Biochemist: The methionine at the very start of the target chain sits right in the binding site. The target is bacterial tRNA(Ile)-lysidine synthase, or possibly one domain of it, with this sequence: MQFGRFRVAARLARCQGPASVAEPALARDRLPATLTVRSWRPGDRIRPLGLGGTKTLQDVFTDAKVPRALRAELPVVEAAGEIAWVAGVCVSERFAARPREPAVVLSARLARGDGDSAEG

The binder is a nanobody, and both chains are numbered sequentially, with no antibody scheme. It starts as: QVQLQESGGGLVQPGGSLRLSCAASGDIFPDESVGWYRQSPGKQRELVATIAKNGIIIHVYSVKGRFTISRENAKNAWYLQMNSLKPEDTGVYYCHADWGLNKESWGQGTQVTVSS

This is the structural model for those sequences.
Amino acid sequence: MQFGRFRVAARLARCQGPASVAEPALARDRLPATLTVRSWRPGDRIRPLGLGGTKTLQDVFTDAKVPRALRAELPVVEAAGEIAWVAGVCVSERFAARPREPAVVLSARLARGDGDSAEG
Amino acid sequence: QVQLQESGGGLVQPGGSLRLSCAASGDIFPDESVGWYRQSPGKQRELVATIAKNGIIIHVYSVKGRFTISRENAKNAWYLQMNSLKPEDTGVYYCHADWGLNKESWGQGTQVTVSS
């Protein structure tokens, strides 16, 4: 599915490896049936996996050196009113699957139209 | 080649409802997801909602609580129930299917206009 310039996808899998911000595995049993995708807002917060606390998305973007022009375009995935994933940047500890758990794996890739097929 | 056909668009007053339908021509069900996009005048095409074959729904925040996507596998069809429509929902609505392997299909679009 396309959100802005990104192609966002979800698939079922079993969590197999270390957490990835590019293709996070989120525990299926902790997710609602419906996920919401949006752009970030001032005041947004996430509990980053491995941090042991909460950060604002402003701080997350600054610490990850996300270019300002890209920040508004990044997909932010919400689950039950909480931010679960900032595409390519941060995954929430509250939803991250443990090894061997059934999971929903999310991905987001730049949707360059048919540019990939044109460049072969 | 699978073709997608939308229906159910039209003119409605604010607060009204519409139900969009999409039918795929062929017996092949999409491998990843099906959904709806819209394009408002002067804006880029944006996601409205998708439903994956695993049943996970993703929608944009602006339609949360108002729009419901569903799919009917036996008919190779999917639907968008749009309630509490606002003028900001005006645009051309496209159904979309993701077949995997960077292959996708789009409908030609159906106009939805929300105006008094």

Structural biologist: Every structure here is computed rather than measured, as is every verdict on whether binding rises, falls or holds. The nanobody's CDR2 pairs backbone to backbone with the target strand from Leu35 to Val37, while its Tyr37, Leu47, Thr50 and Ile58 gather around target Met1. Each trial is compared with the template, the best design so far.

Biochemist: The first edit is Ile57Leu, in CDR2. The isoleucine rests against target Thr34 and makes backbone hydrogen bonds to target Ala33 and Leu35. What happens?

Structural biologist: It is predicted to weaken binding, and the variant has no reliable placement on the target. Isoleucine branches at its beta carbon, which favors an extended strand. Leucine branches farther out and may support the pairing less well.

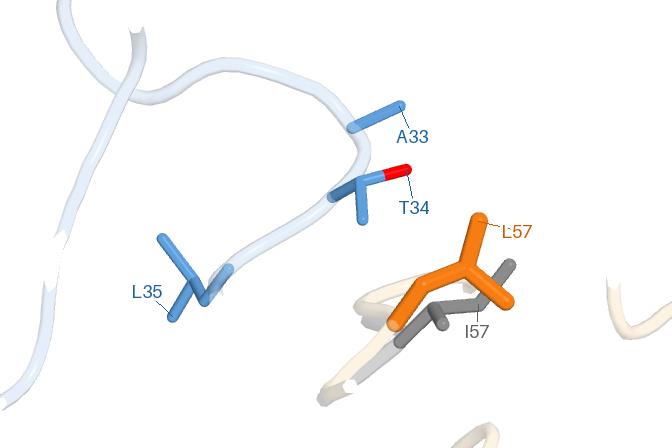
Ile57Leu beside target Ala33, Thr34 and Leu35, with the old side chain gray, the new one orange and target residues blue. The close-ups each come from a single predicted structure, whose polar contacts are dashed; the discussion ignores those that don't recur across predictions.

Biochemist: And Ile57Ala, at the same spot against target Thr34?

Structural biologist: That is also expected to hurt, and the pose is again uncertain. Alanine offers less surface and also lacks the branch, so both results fit a preference for isoleucine's shape.

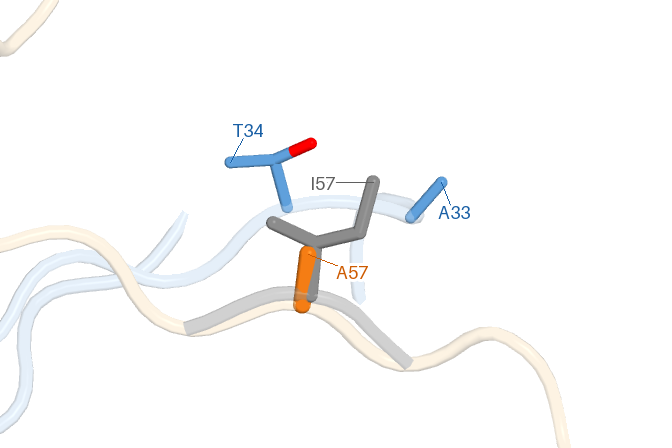
Ile57Ala with target Ala33 and Thr34.

Biochemist: Next door, the binder's Ile58 nestles against target Met1, Leu35 and Val37. What does Ile58Gly do?

Structural biologist: The variant is expected to be a weaker binder, with no dependable docking. Glycine probably leaves a hole among three hydrophobic side chains and loosens the strand.

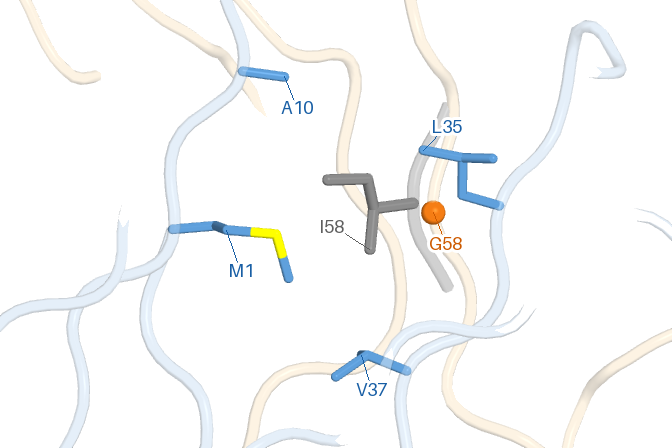
Ile58Gly overlaid on the template's pose, with target Met1, Ala10, Leu35 and Val37.

Biochemist: In CDR3, Asn102 only grazes target Arg7. How does Asn102Trp fare?

Structural biologist: It is predicted to be damaging. No convincing complex emerges, and losing so faint a contact hardly explains that. Perhaps the bulky ring disturbs the loop.

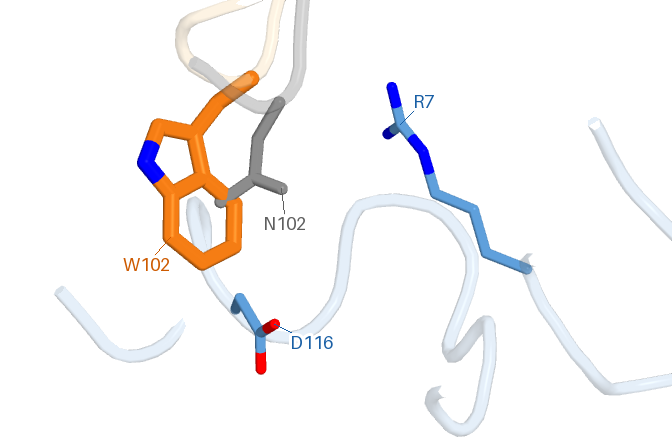
Asn102Trp overlaid on the template's pose, with target Arg7 and Asp116.

Biochemist: Also in CDR3, Asp98 forms a salt bridge with target Arg7. What about Asp98Pro?

Structural biologist: Binding is predicted to weaken, and the binder's position becomes unclear. Proline cannot pair with arginine's positive charge, and its ring may also strain the backbone.

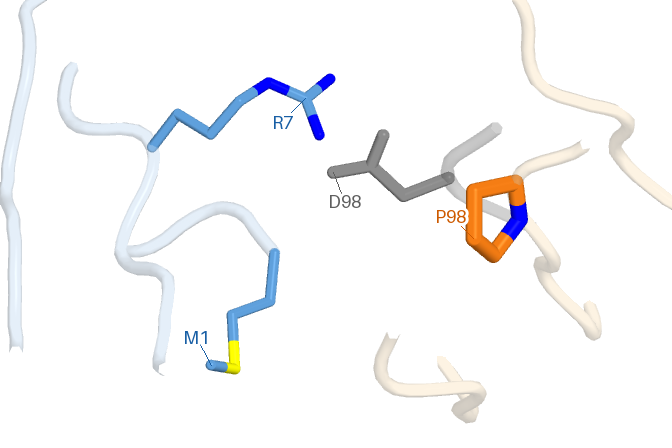
Asp98Pro near target Met1 and Arg7.

Biochemist: And if that same partner of target Arg7 changes by Asp98Glu?

Structural biologist: This is predicted to strengthen binding, so Glu98 enters the template. The salt bridge remains. No new contact accounts for the gain, but the extra methylene may let the carboxylate meet the arginine more comfortably.

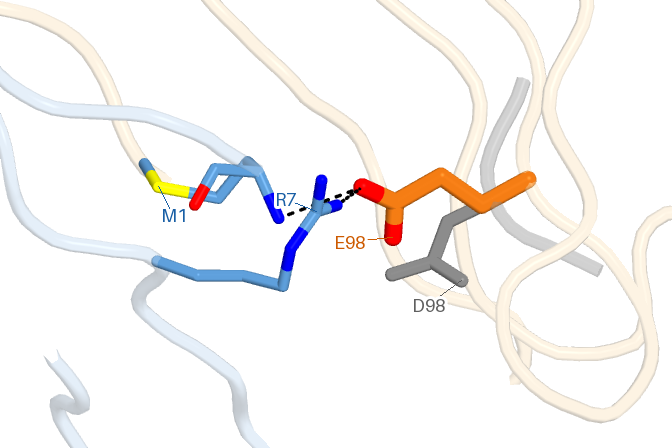
Asp98Glu near target Met1 and Arg7.

Biochemist: Back in CDR2, His59 lies against target Thr34 and Thr36, hydrogen-bonds to Thr36, and pairs its backbone with Leu35 and Val37. What comes of His59Phe?

Structural biologist: It is expected to hurt badly, and no trustworthy pose is found. Phenylalanine keeps a flat ring but has no nitrogen to bond with threonine, which suggests that this spot needs a polar partner.

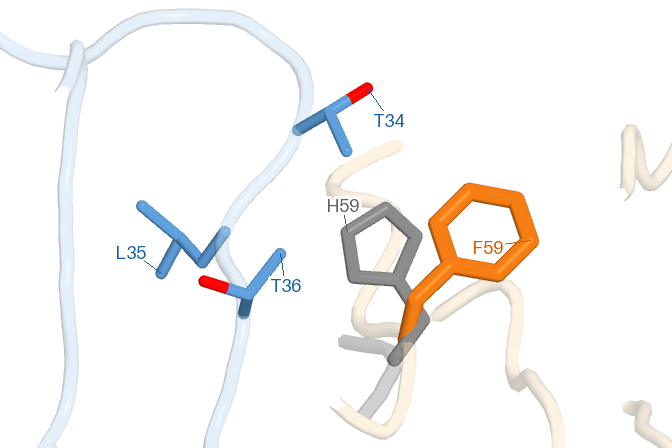
His59Phe with target Thr34, Leu35 and Thr36.

Biochemist: In the present template, the binder's Asn102 has no consistent contact with the target. What does Asn102Met do?

Structural biologist: It is predicted to be tolerated, with no real change, and the template stays. Methionine finds no lasting partner either, and its flexible chain is probably easier to accommodate than tryptophan.

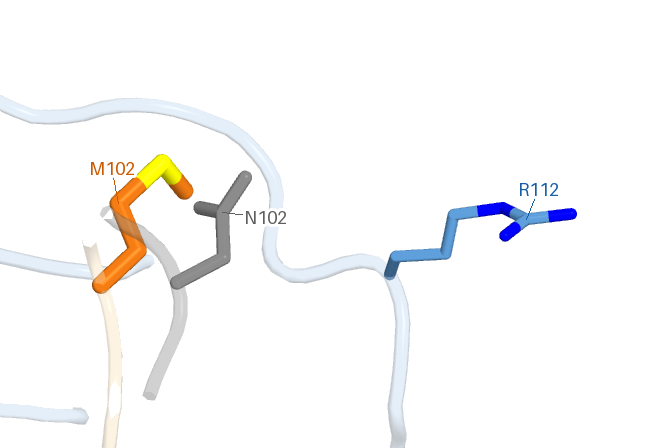
Asn102Met with target Arg112.

Biochemist: Gly55 in CDR2 makes glancing contact with target Ala33. How about Gly55Pro?

Structural biologist: That is predicted to be severely damaging, leaving the docking unresolved. Glycine can adopt backbone angles that proline cannot, so the edit probably distorts the turn leading into the paired strand.

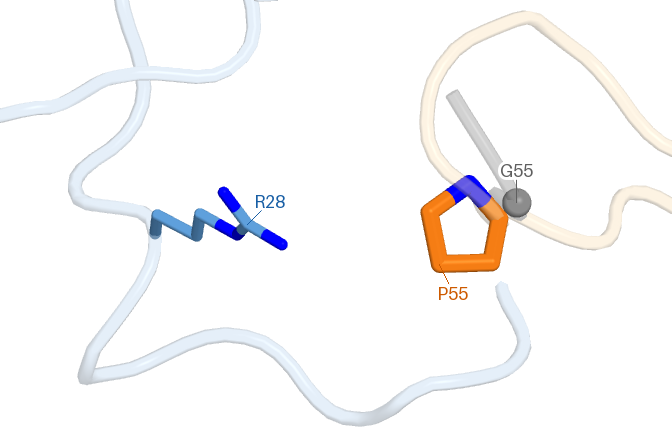
Gly55Pro with target Arg28.

Biochemist: Returning to the binder's unengaged Asn102, what about Asn102Val?

Structural biologist: Binding is expected to stay about the same, so the asparagine remains. Valine merely brushes target Arg112. This position seems to contribute little and to accept side chains of moderate size.

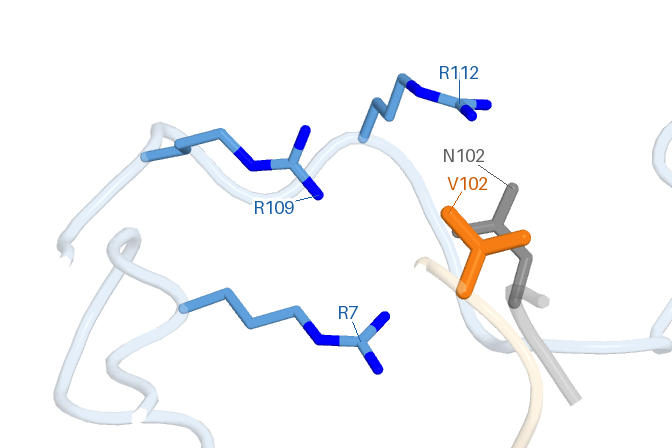
Asn102Val with target Arg7, Arg109 and Arg112.

Biochemist: In CDR1, Ser33 holds no persistent contact with the target. What follows from Ser33Glu?

Structural biologist: The variant is expected to be a much stronger binder and becomes the template. Glu33 leans on target Met1 and hydrogen-bonds to its backbone. The binder's Ile56 also picks up target Ala10 and Leu12 while leaving Leu35. Glutamate probably has the reach that serine lacks, and its charge would suit the free amino group at the start of the chain.

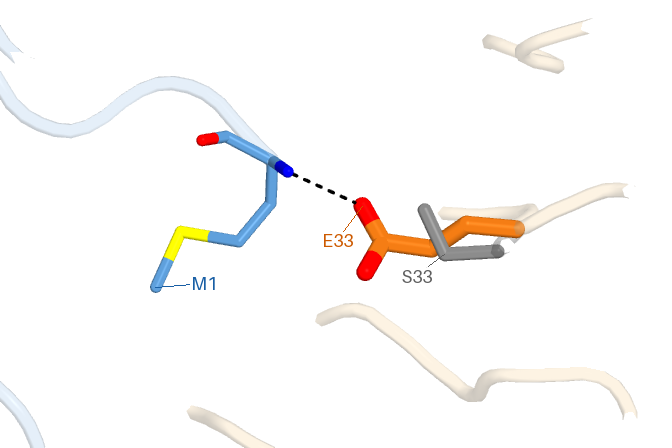
Ser33Glu with target Met1.

Biochemist: The binder's Glu98 still has its salt bridge to target Arg7. What does Glu98Val do?

Structural biologist: It is predicted to weaken binding. Valine makes no stable contact with the target. Taken with the proline result, this points to the negative charge as what matters here.

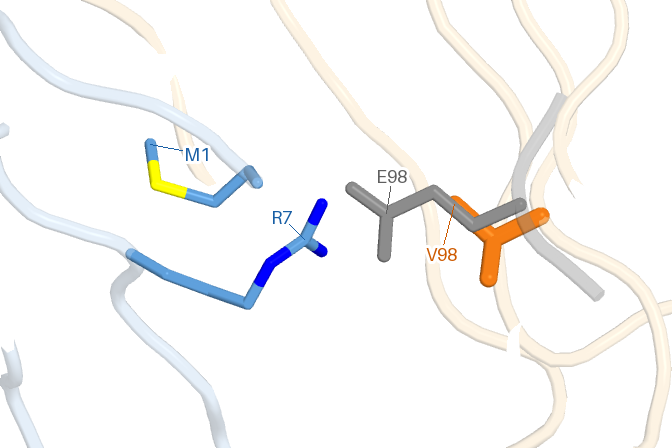
Glu98Val near target Met1 and Arg7.

Biochemist: Ile56 in CDR2 now sits against target Ala10, Leu12 and Val104. And Ile56Trp?

Structural biologist: A large loss of binding is predicted. Tryptophan keeps target Val104 but trades Ala10 and Leu12 for Arg28, Leu31, Ala33 and Leu35. The ring is probably too big for isoleucine's niche, and the surface it finds elsewhere does not seem to compensate.

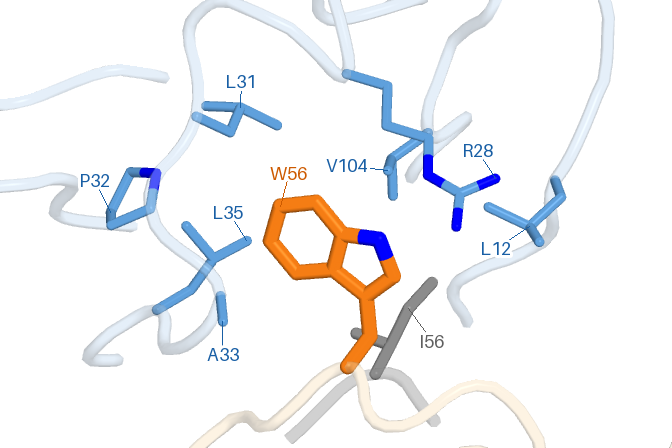
Ile56Trp among target Leu12, Arg28, Leu31, Pro32, Ala33, Leu35 and Val104.

Biochemist: Asp31 in CDR1 has no regular partner on the target. How does Asp31Ile turn out?

Structural biologist: It is predicted to be advantageous and is carried forward. Ile31 does not engage the target either, though the binder's Ile56 gains a contact with target Arg11. The effect may be indirect, perhaps through the shape of CDR1, but the contacts leave the cause open.

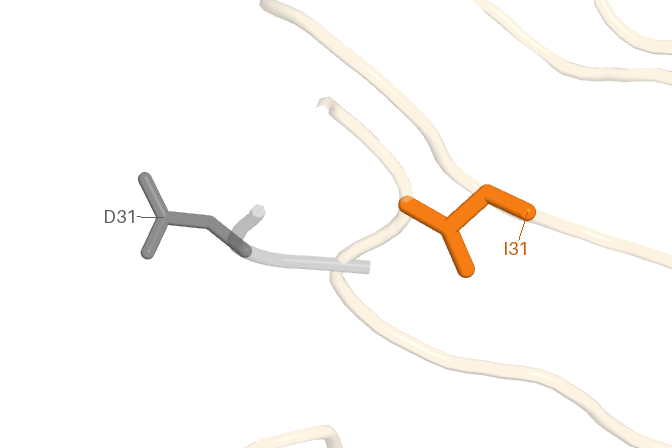
Asp31Ile with the two designs superimposed and no target residue near enough to draw.

Biochemist: Asn54 in CDR2 lies against target Leu12. What about Asn54Gly?

Structural biologist: Predicted binding is essentially unchanged, and the template keeps asparagine. Glycine only skims target Leu12 and Arg28, so the original side-chain contact appears to be worth little.

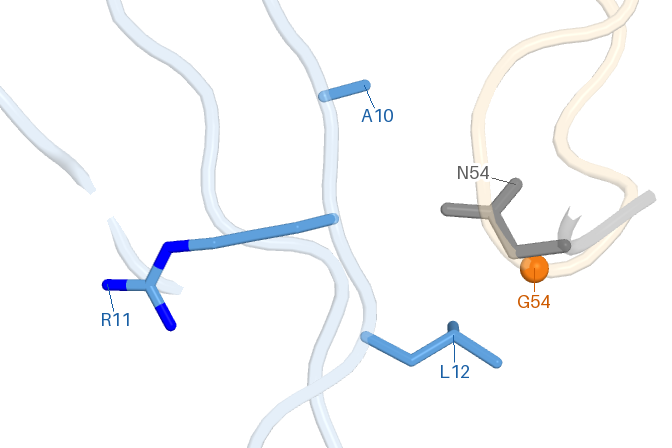
Asn54Gly with target Ala10, Arg11 and Leu12.

Biochemist: The binder's Glu33 touches target Met1 and bonds to its backbone. What happens with Glu33Asp?

Structural biologist: It is expected to hurt a great deal. Aspartate loses Met1 and only grazes target Ala10, and the binder's Ile56 lets go of target Arg11. The binder gains a backbone bond from Ile57 to target Ala33 and a salt bridge from Glu104 to target Arg7, apparently without making up the loss. The charge is the same, so the likely problem is a side chain one carbon too short.

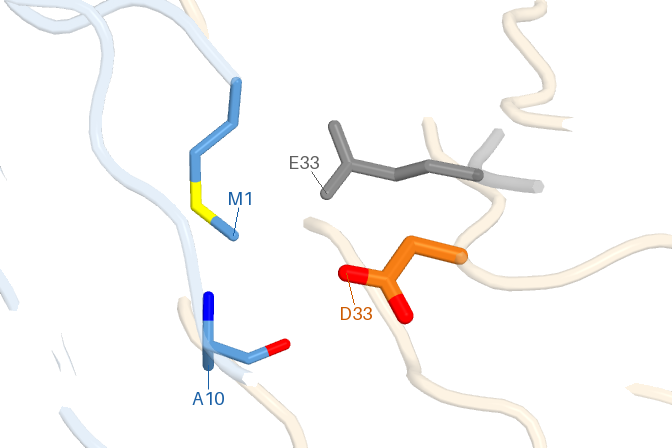
Glu33Asp with target Met1 and Ala10.

Biochemist: Ile28 in CDR1 makes no sustained contact with the target. And Ile28Val?

Structural biologist: It is predicted to be tolerated without benefit, so it is not kept. Valine also stays clear of the target, and trimming one carbon there presumably changes little.

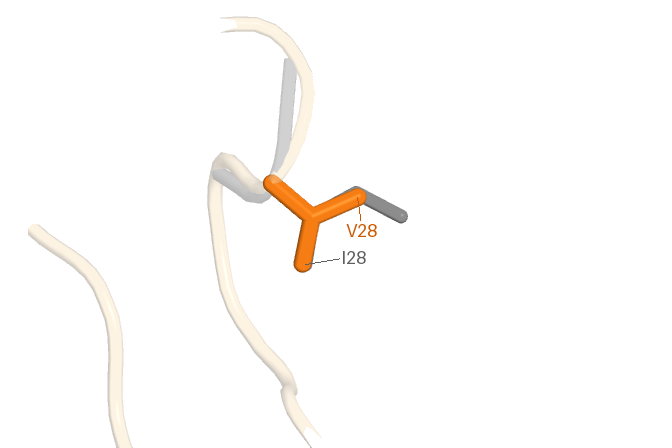
Ile28Val, with no target residue close enough to show.

Biochemist: Pro30, in the same loop, is likewise out of contact. What does Pro30Ser do?

Structural biologist: The edit is expected to be neutral, and the template stands. Serine gains no partner, and the interface does not seem to depend on proline's stiffness here.

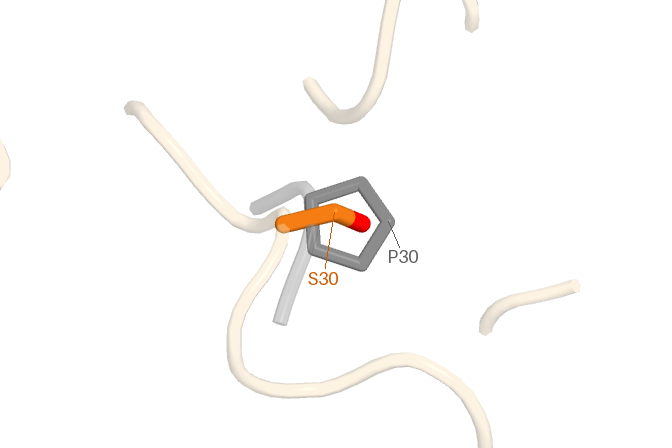
Pro30Ser, with no target residue within drawing range.

Biochemist: What about Glu33Val, replacing the glutamate that rests on target Met1 and bonds to its backbone?

Structural biologist: That variant is expected to be a far weaker binder. Valine has no firm contact with the target, and the binder's Ile56 again loses target Arg11. Serine, aspartate and valine all fail to hold Met1, which suggests a need for glutamate's length together with its polar tip.

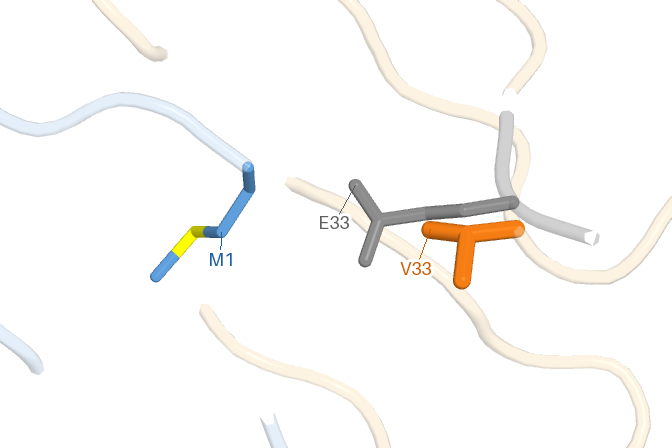
Glu33Val with target Met1.

Biochemist: Which design comes out best overall?

Structural biologist: The one combining Asp31Ile, Ser33Glu and Asp98Glu. It is predicted to bind far more strongly than the starting nanobody, and its modelled interface is confident. Its sequence is: QVQLQESGGGLVQPGGSLRLSCAASGDIFPIEEVGWYRQSPGKQRELVATIAKNGIIIHVYSVKGRFTISRENAKNAWYLQMNSLKPEDTGVYYCHAEWGLNKESWGQGTQVTVSS

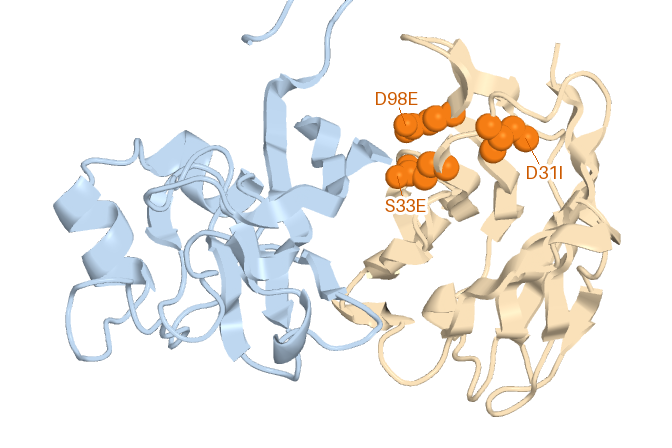
The whole final complex, with the target pale blue, the binder pale orange and side chains that differ from the start as orange spheres.

Biochemist: So what does this target want from a binder?

Structural biologist: The predictions favor a strand laid along target Leu35 to Val37, together with a close fit around target Met1. On the binder, that strand does best with beta-branched Ile57, hydrophobic Ile58 and a His59 able to hydrogen-bond to target Thr36. Just before it come flexible Gly55 and compact Ile56, which fits against target Ala10, Arg11, Leu12 and Val104.

They also favor glutamate at binder positions 33 and 98. In the final model both bond to the backbone of target Met1, and Glu98 also pairs with target Arg7. If this target is a domain cut from a longer chain, that free end may not exist in the whole enzyme. Isoleucine is preferred to aspartate at binder position 31, for unclear reasons.

The binder's framework adds contacts that no trial tests. Its Leu47 and Thr50 meet target Met1, its Tyr37 meets Gln2, and its Val60 meets Phe3. Its Tyr61 extends the pairing along target Thr36 to Arg38 and reaches Arg41, and its Lys64 forms a salt bridge with target Glu78.

Binder positions 28, 30, 54 and 102 appear to allow modest changes. The predictions argue against tryptophan at 56 or 102, proline at 55, leucine or alanine at 57, glycine at 58, phenylalanine at 59, a shorter side chain at 33, and losing the negative charge at 98.